Q: How can a nanobody grip a helical surface where hydrophobic side chains lie among lysines and arginines, whose charges are costly to bury? The target is an archaeal Rho termination factor-like N-terminal domain-containing protein.

Target: MEPTLSDLTVDKLKAMANERGLSGYSKMKKSEIVTLLESPPQSEPEIEKPIPPPPIDLPPPRPPIIAPEVDEDQPPMPIPPPPNLTFLRENKVPEEPEIENIWPWAQQEMWPGRKVAQMVKSAMEAARSKNIAQATVILDEVGPHLGDRTKLVYPIGALLQRIGRVQAVDRLLDVASETYPEDSNVSNARSKLRP

Starting nanobody: DVQLVESGGGSVQAGGSLRLSCAASGRTYEILSMAWFRQAPGKEREFVVAIYLLIGSTSYADSVKGRFTISVDNAKDTVYLQMNSLKPEDTAVYYCAASSFFDRSGEPYQYWGLGTQVTVSS

Here is the predicted structure of the unmutated complex.
Amino acid sequence: MEPTLSDLTVDKLKAMANERGLSGYSKMKKSEIVTLLESPPQSEPEIEKPIPPPPIDLPPPRPPIIAPEVDEDQPPMPIPPPPNLTFLRENKVPEEPEIENIWPWAQQEMWPGRKVAQMVKSAMEAARSKNIAQATVILDEVGPHLGDRTKLVYPIGALLQRIGRVQAVDRLLDVASETYPEDSNVSNARSKLRP
Amino acid sequence: DVQLVESGGGSVQAGGSLRLSCAASGRTYEILSMAWFRQAPGKEREFVVAIYLLIGSTSYADSVKGRFTISVDNAKDTVYLQMNSLKPEDTAVYYCAASSFFDRSGEPYQYWGLGTQVTVSS
């Protein structure tokens, strides 16, 4: 069953319009907002557009001696307990680990990589088929479960841009760059999404 | 574990064409993107092209735009690099690289092939 924009609440529809940088929707009927959002986004990622080269700082070109043993389709490894120096505050449960949240969604349990990849692919397929409502629903479902995987910054950012949430892209890139200033996945994502 | 095997290298005269292949095997479901790099003797390895499999986007180095085309056969877990209008400066060992969904190190590519030689004569 595919959701449509008409299946979303007015509040959600107005949030989508705001993310696109649109204005004038606050007095619109639901149907008018739906029509506005069903117009193609003006700021789509350019697929054929050349992207600046990624970093070329290479390890020597020798055979990888890699035997990666851990499959992210497994449950994530136990998160180290936070250093709980504030534990002495009365009735305090241990705080969740301090994780820099770069995403538009508050983060919950990190989902396995295979599930995330399948959902991101499905969202992009929906967006390419101009089913923005379905792409948005899928993205909002997986978005709280991305964790600290900076390799997702570019795919998620490209998806956000394609569905018209251009302000979310800018914030994602700014927060990710500040949080992970030397992460090449983040710098590559910025170069590709904001050349 | 992912293994990458390049093929299709060889010698060609300037203006000619070659098609490289990179076949991925093992746990290929973990691959987010694949890329070609090249390294000429005495030079640093340089980026040629990447494809981001989850979103279908491509990125080319300026020096190869319009001449090189990357494509993917998802059923065979293979990417291809069609190289047209080859120039002597394209002479290099070409390496296939893949980015792992599971890696959290911040490094862009975790798997590398052994490379295939491309030689372009004047």

A: It has to repay the cost of stripping water from polar groups. Every structure and binding change here is a computed prediction, not an observation. Numbering runs sequentially along each chain, without an antibody scheme.

Q: The first step is Ser57Ala in the binder's CDR2. The starting design has no reliable placement, so the serine's contacts are unknown. Stronger, weaker or unchanged?

A: Stronger, by prediction, making it the current lead. A pose emerges with Ala57 grazing target Tyr154, perhaps because a nonpolar group suits the ring's surroundings.

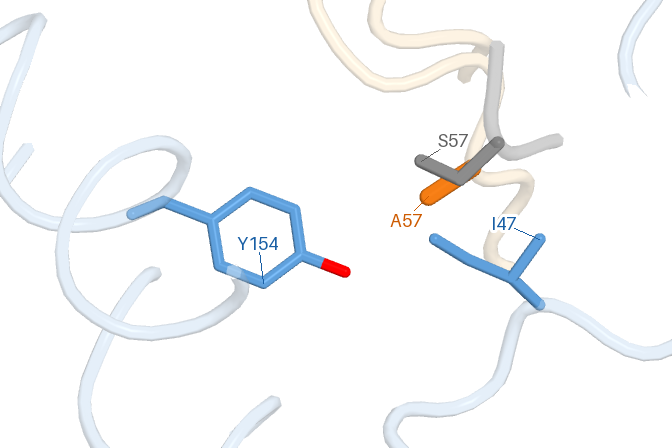
Ser57Ala with target Ile47 and Tyr154, showing the old side chain in gray, the new in orange and target residues in blue. Throughout, dashed lines are the polar contacts of just the one model drawn; the text follows the consensus of the predictions, so the two can differ.

Q: Binder Phe102, in CDR3, has no lasting target contact. True or false: Phe102Asn boosts affinity.

A: True, predicted affinity rises, and the substitution stays. The pose shifts, but Asn102 finds no steady partner either, so contacts don't explain the gain.

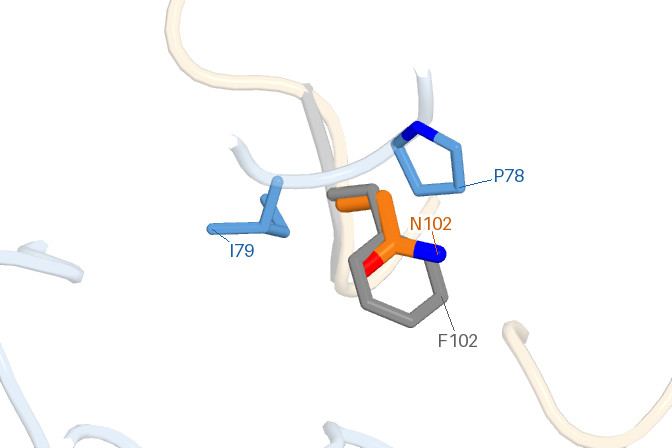
Phe102Asn with target Pro78 and Ile79, the old binder overlaid on the new pose.

Q: CDR3's Asp103 forms a salt bridge with target Lys151. Is Asp103Phe a stronger binder than the current lead?

A: No, it is predicted to be far weaker, with no dependable pose. Removing the lysine's countercharge is a likely cause.

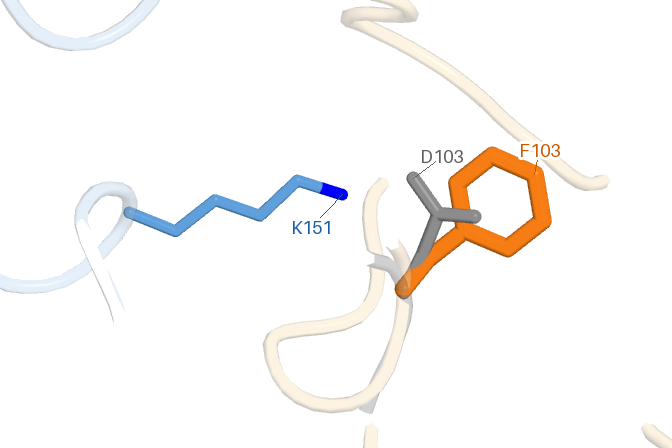
Asp103Phe overlaid on the earlier pose, with target Lys151.

Q: Binder Ala57 now brushes target Ile51 and Tyr154. How does Ala57Met affect the favourability of binding?

A: It is about the same in the model, so alanine stays. The pose shifts, and methionine only skims target Arg128 and Tyr154, apparently burying little extra surface.

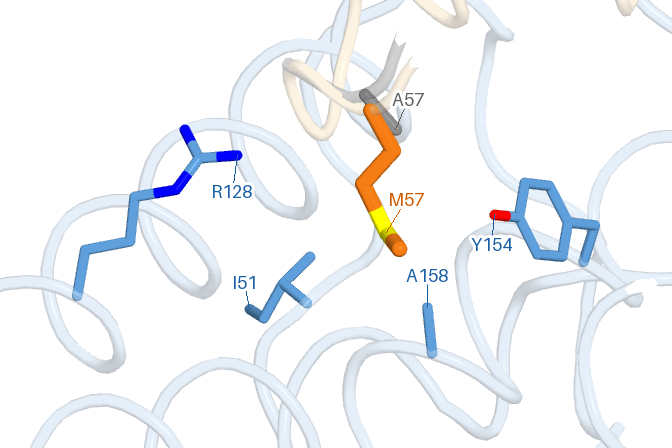
Ala57Met with target Ile51, Arg128, Tyr154 and Ala158.

Q: Asp103Thr puts a small polar residue in place of target Lys151's salt-bridge partner. Does it bind more tightly?

A: No, predicted binding is much weaker, again without a settled pose. Both bulky and small neutral replacements fail, suggesting that the charge matters in this lead.

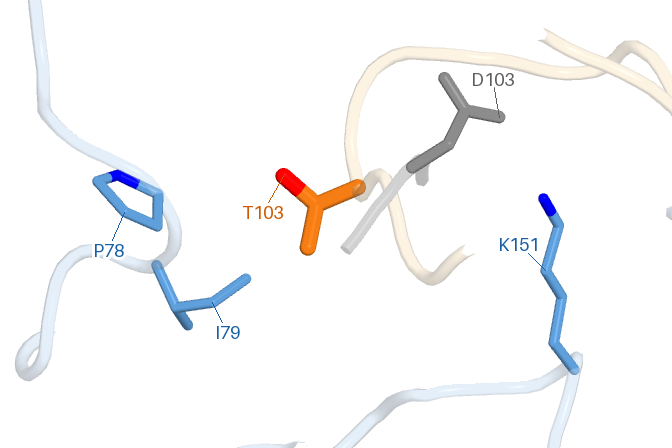
Asp103Thr overlaid on the earlier pose, with target Pro78, Ile79 and Lys151.

Q: CDR3's Phe101 rests against target Gly113, Val116, Ala117 and Leu152. With Phe101Tyr, do we lose affinity?

A: No, computed affinity holds, though without a gain phenylalanine stays. Tyrosine keeps only Gly113 and Ala117. As the pose shifts, binder Ser99 meets target Lys151, while backbone hydrogen bonds to target Lys151 and Ser184 disappear. These contacts don't readily explain the tie.

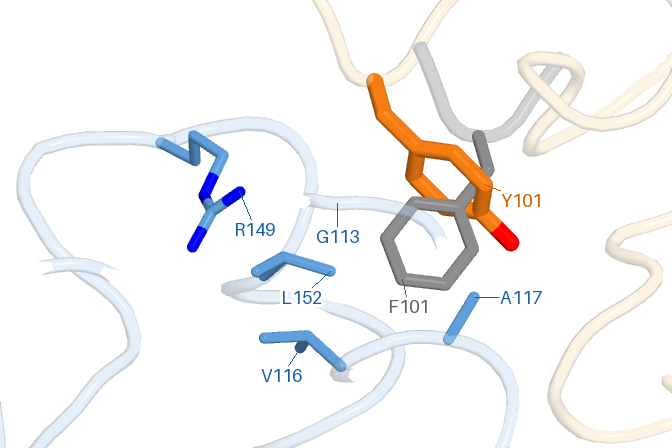
Phe101Tyr with target Gly113, Val116, Ala117, Arg149 and Leu152.

Q: CDR2's Ile55 nestles against target Met124, Tyr154 and Pro155, with a backbone hydrogen bond to Arg128. Is Ile55Lys stronger, weaker or unchanged?

A: Far weaker in the prediction, with no reliable placement. Lysine would probably bring charge into a hydrophobic patch, beside an already positive arginine.

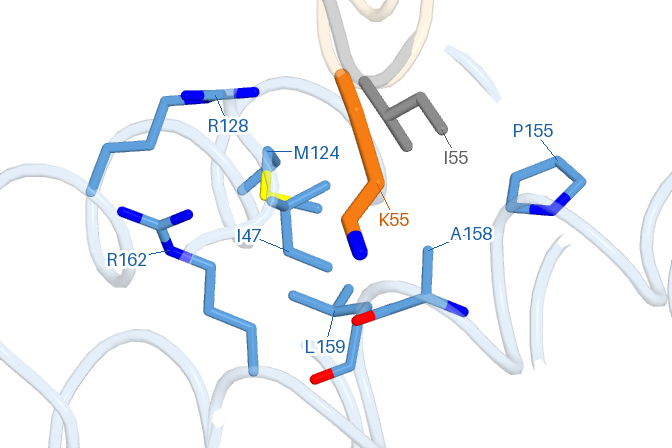
Ile55Lys overlaid on the earlier pose, with target residues including Met124, Arg128 and Pro155.

Q: CDR3's Gly106 has a backbone hydrogen bond to target Ser184. True or false: Gly106Ser raises affinity.

A: True, modelled affinity rises, and this becomes the current lead. Ser106 lies against target Asp183 and makes backbone hydrogen bonds with Ser184 and Asn185. In the shifted pose, binder Asn102 also bonds to target Arg149. Serine, being less flexible than glycine, may steady the loop.

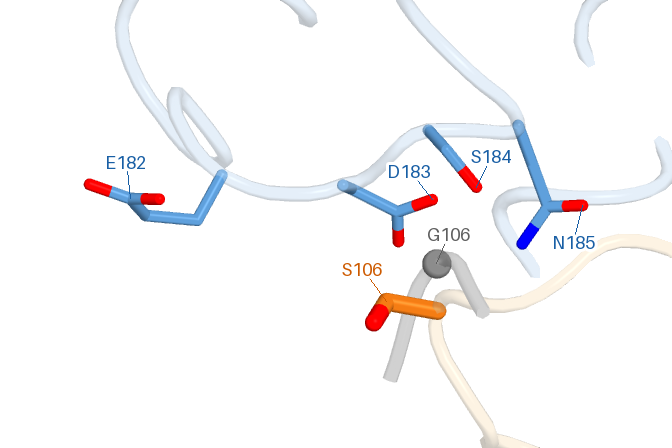
Gly106Ser with target Glu182, Asp183, Ser184 and Asn185.

Q: CDR2's Gly56 just reaches target Arg128. Is Gly56Lys stronger than the current lead?

A: No, it is predicted to be equivalent, and glycine stays. The pose shifts, yet lysine also only brushes Arg128, so its charge may remain in water.

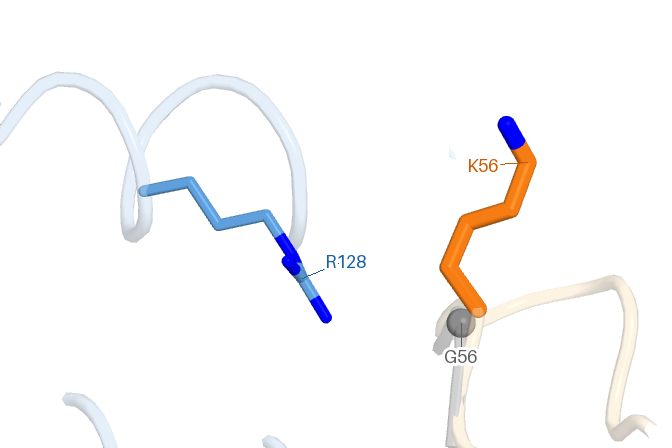
Gly56Lys with target Arg128, the old binder overlaid on the new pose.

Q: Ile55Phe enlarges the residue facing target Met124, Tyr154 and Pro155. What happens to the favourability of binding?

A: It falls sharply in the model. Phenylalanine keeps those partners and adds target Ala158, but the pose moves and binder Leu54 loses target Ala117 and Val120. Taken with the lysine result, this suggests that the site needs both nonpolar character and a compact shape.

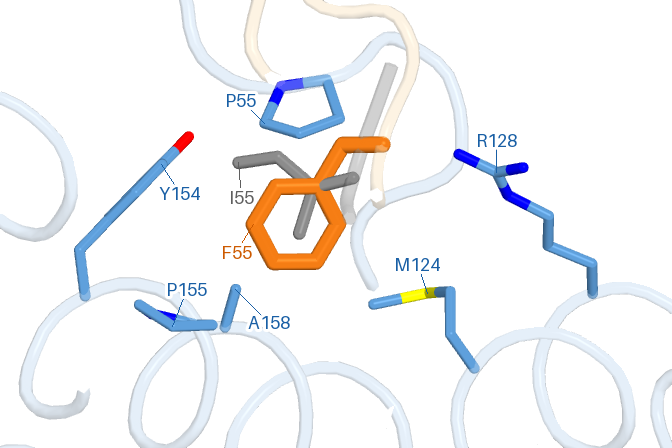
Ile55Phe with target residues including Met124, Tyr154, Pro155 and Ala158, the old binder overlaid on the new pose.

Q: CDR3's Tyr109 makes no persistent target contact. Does Tyr109Gly bind more tightly?

A: No, binding is expected to be far weaker. The nanobody adopts a different pose, with Gly109 grazing target Lys151. Tyrosine may support the loop's shape, which glycine would loosen.

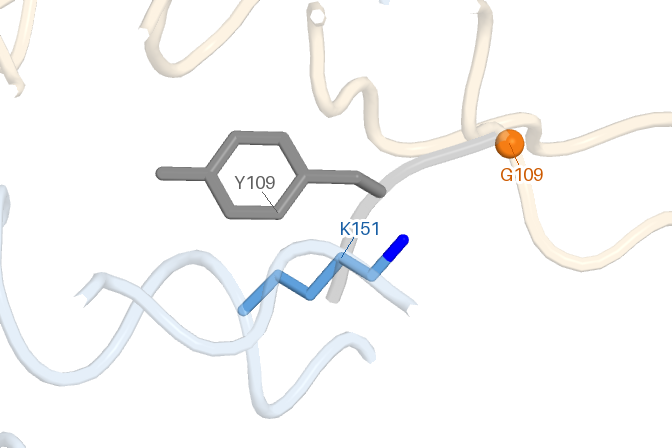
Tyr109Gly with target Lys151, the old binder overlaid on the new pose.

Q: CDR1's Ser33 also lacks a steady target partner. Does Ser33Ala cost affinity?

A: No, predicted affinity improves, and alanine joins the current lead. The pose shifts, but Ala33 has no stable target contact either, leaving the gain unexplained.

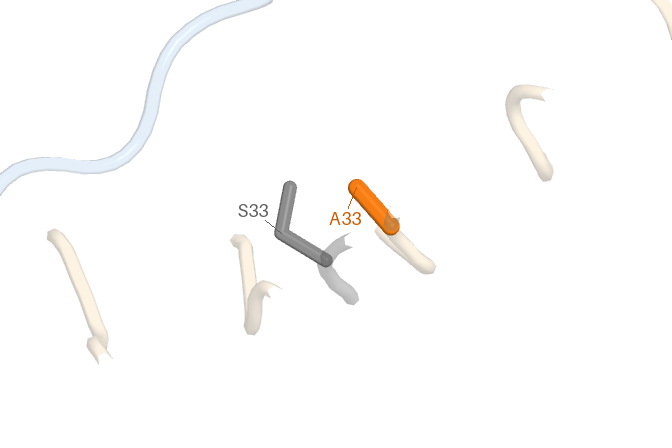
Ser33Ala, with no target residue near enough to draw.

Q: CDR2's Leu54 sits against target Ala117, Val120, Lys121 and Pro155. Where does Leu54Met belong: stronger, weaker or unchanged?

A: Much weaker, as computed. In a shifted pose, methionine trades target Pro155 for Leu152. Branched leucine probably fits better than the more flexible chain.

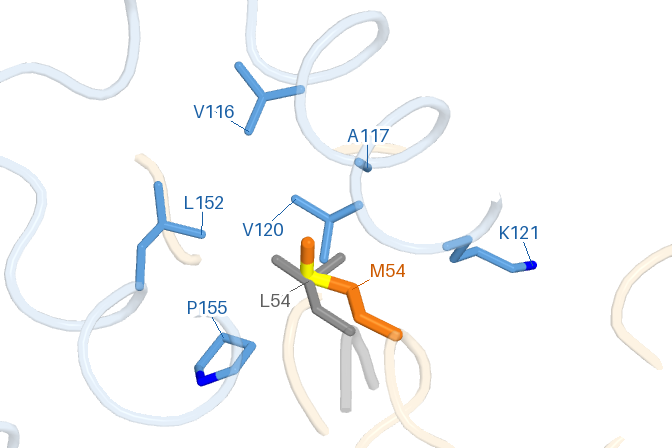
Leu54Met with target Val116, Ala117, Val120, Lys121, Leu152 and Pro155.

Q: CDR3's Ser105 makes backbone hydrogen bonds to target Lys151 and Asn185. True or false: Ser105Ala increases affinity.

A: False; predicted affinity drops, so serine stays. Alanine keeps only the Asn185 bond, and binder Asp103 loses its salt bridge, although target Lys151 gains other partners. The hydroxyl may help position the loop.

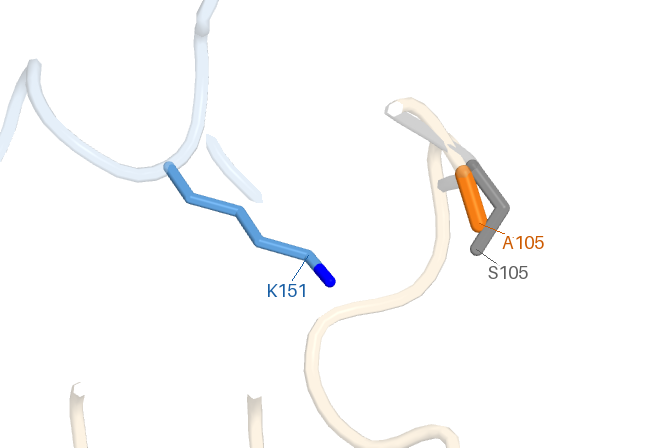
Ser105Ala with target Lys151.

Q: CDR1's Tyr29 leans on target Arg114. Is Tyr29Asp stronger than the current lead?

A: No, they are modelled as about equal, and tyrosine stays. Aspartate adds a salt bridge to Arg114, but the shifted binder loses contacts, including Phe101 with target Val116 and Asn102 with target Arg149. Gains and losses may cancel.

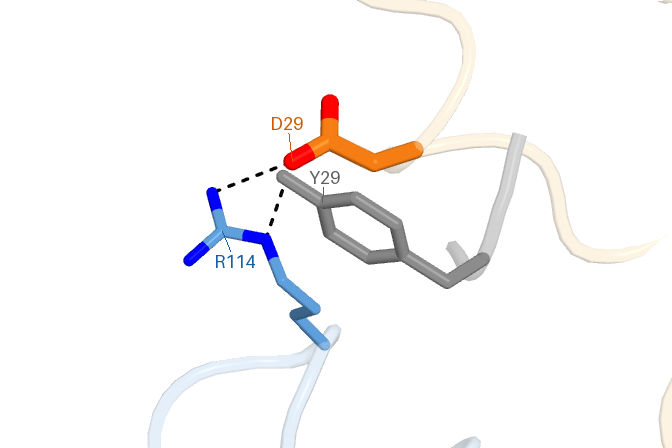
Tyr29Asp with target Arg114.

Q: CDR1's Leu32 presses against target Lys151 and Pro155. Does Leu32Asp bind more tightly?

A: Yes, far more tightly by prediction, and it is kept. Asp32 only grazes target Lys151, which gains hydrogen bonds to binder Ser99 and Ser100 while losing its bonds to Asp103 and Ser105, salt bridge included. Binder Phe101 also reaches target Arg149. Nearby negative charge may favor this rearrangement around the lysine.

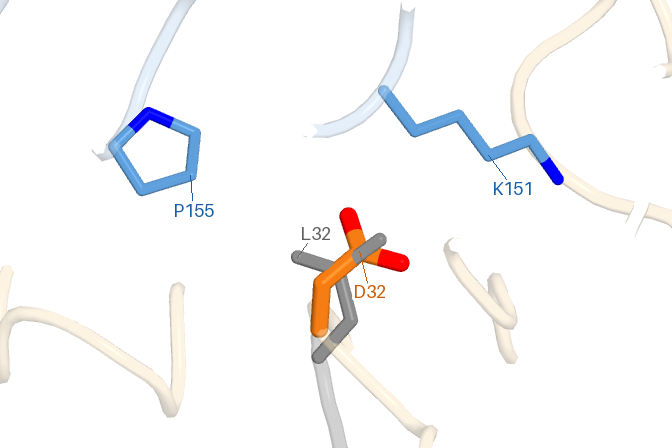
Leu32Asp with target Lys151 and Pro155.

Q: Which design is best overall?

A: The one combining Ser57Ala, Phe102Asn, Gly106Ser, Ser33Ala and Leu32Asp. It is predicted to bind far better than the start, with a confidently modelled interface.

Its sequence: DVQLVESGGGSVQAGGSLRLSCAASGRTYEIDAMAWFRQAPGKEREFVVAIYLLIGATSYADSVKGRFTISVDNAKDTVYLQMNSLKPEDTAVYYCAASSFNDRSSEPYQYWGLGTQVTVSS

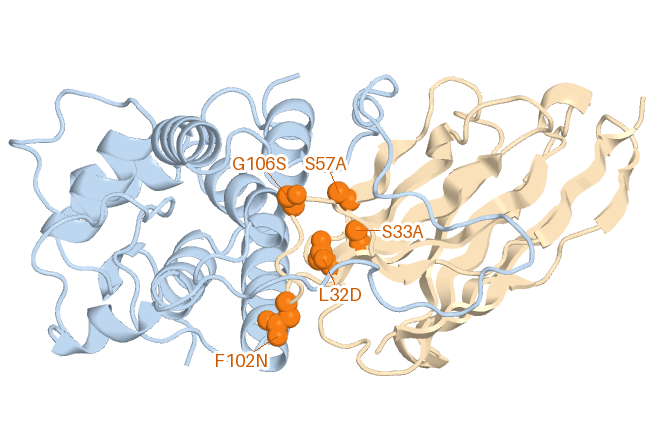
The final complex, with the target pale blue, the binder pale orange and side chains that differ from the start as orange spheres.

Q: What does this target want from a binder?

A: The predictions favor well-fitted hydrophobic anchors: branched Leu54 and Ile55 against the target patch around Val120, Met124 and Pro155, and an aromatic ring at binder position 101 against target Gly113 and Ala117.

Around these, they favor polar partners. Target Lys151 takes hydrogen bonds from CDR3, with acidic binder Asp32 nearby. Binder Asn102 bonds to target Arg149, and binder Ser105 and Ser106 hold the target's Asp183 to Asn185 stretch. Binder Arg104 forms a salt bridge with target Asp148, though no substitution tests it. Alanine suffices at binder positions 33 and 57.

They disfavor lysine or a bulky ring at binder position 55, methionine at 54, alanine at 105 and glycine at 109. Neutral replacements for Asp103 also fare badly, at least while it pairs with target Lys151. An added contact or salt bridge need not improve predicted binding when other parts of the interface give way.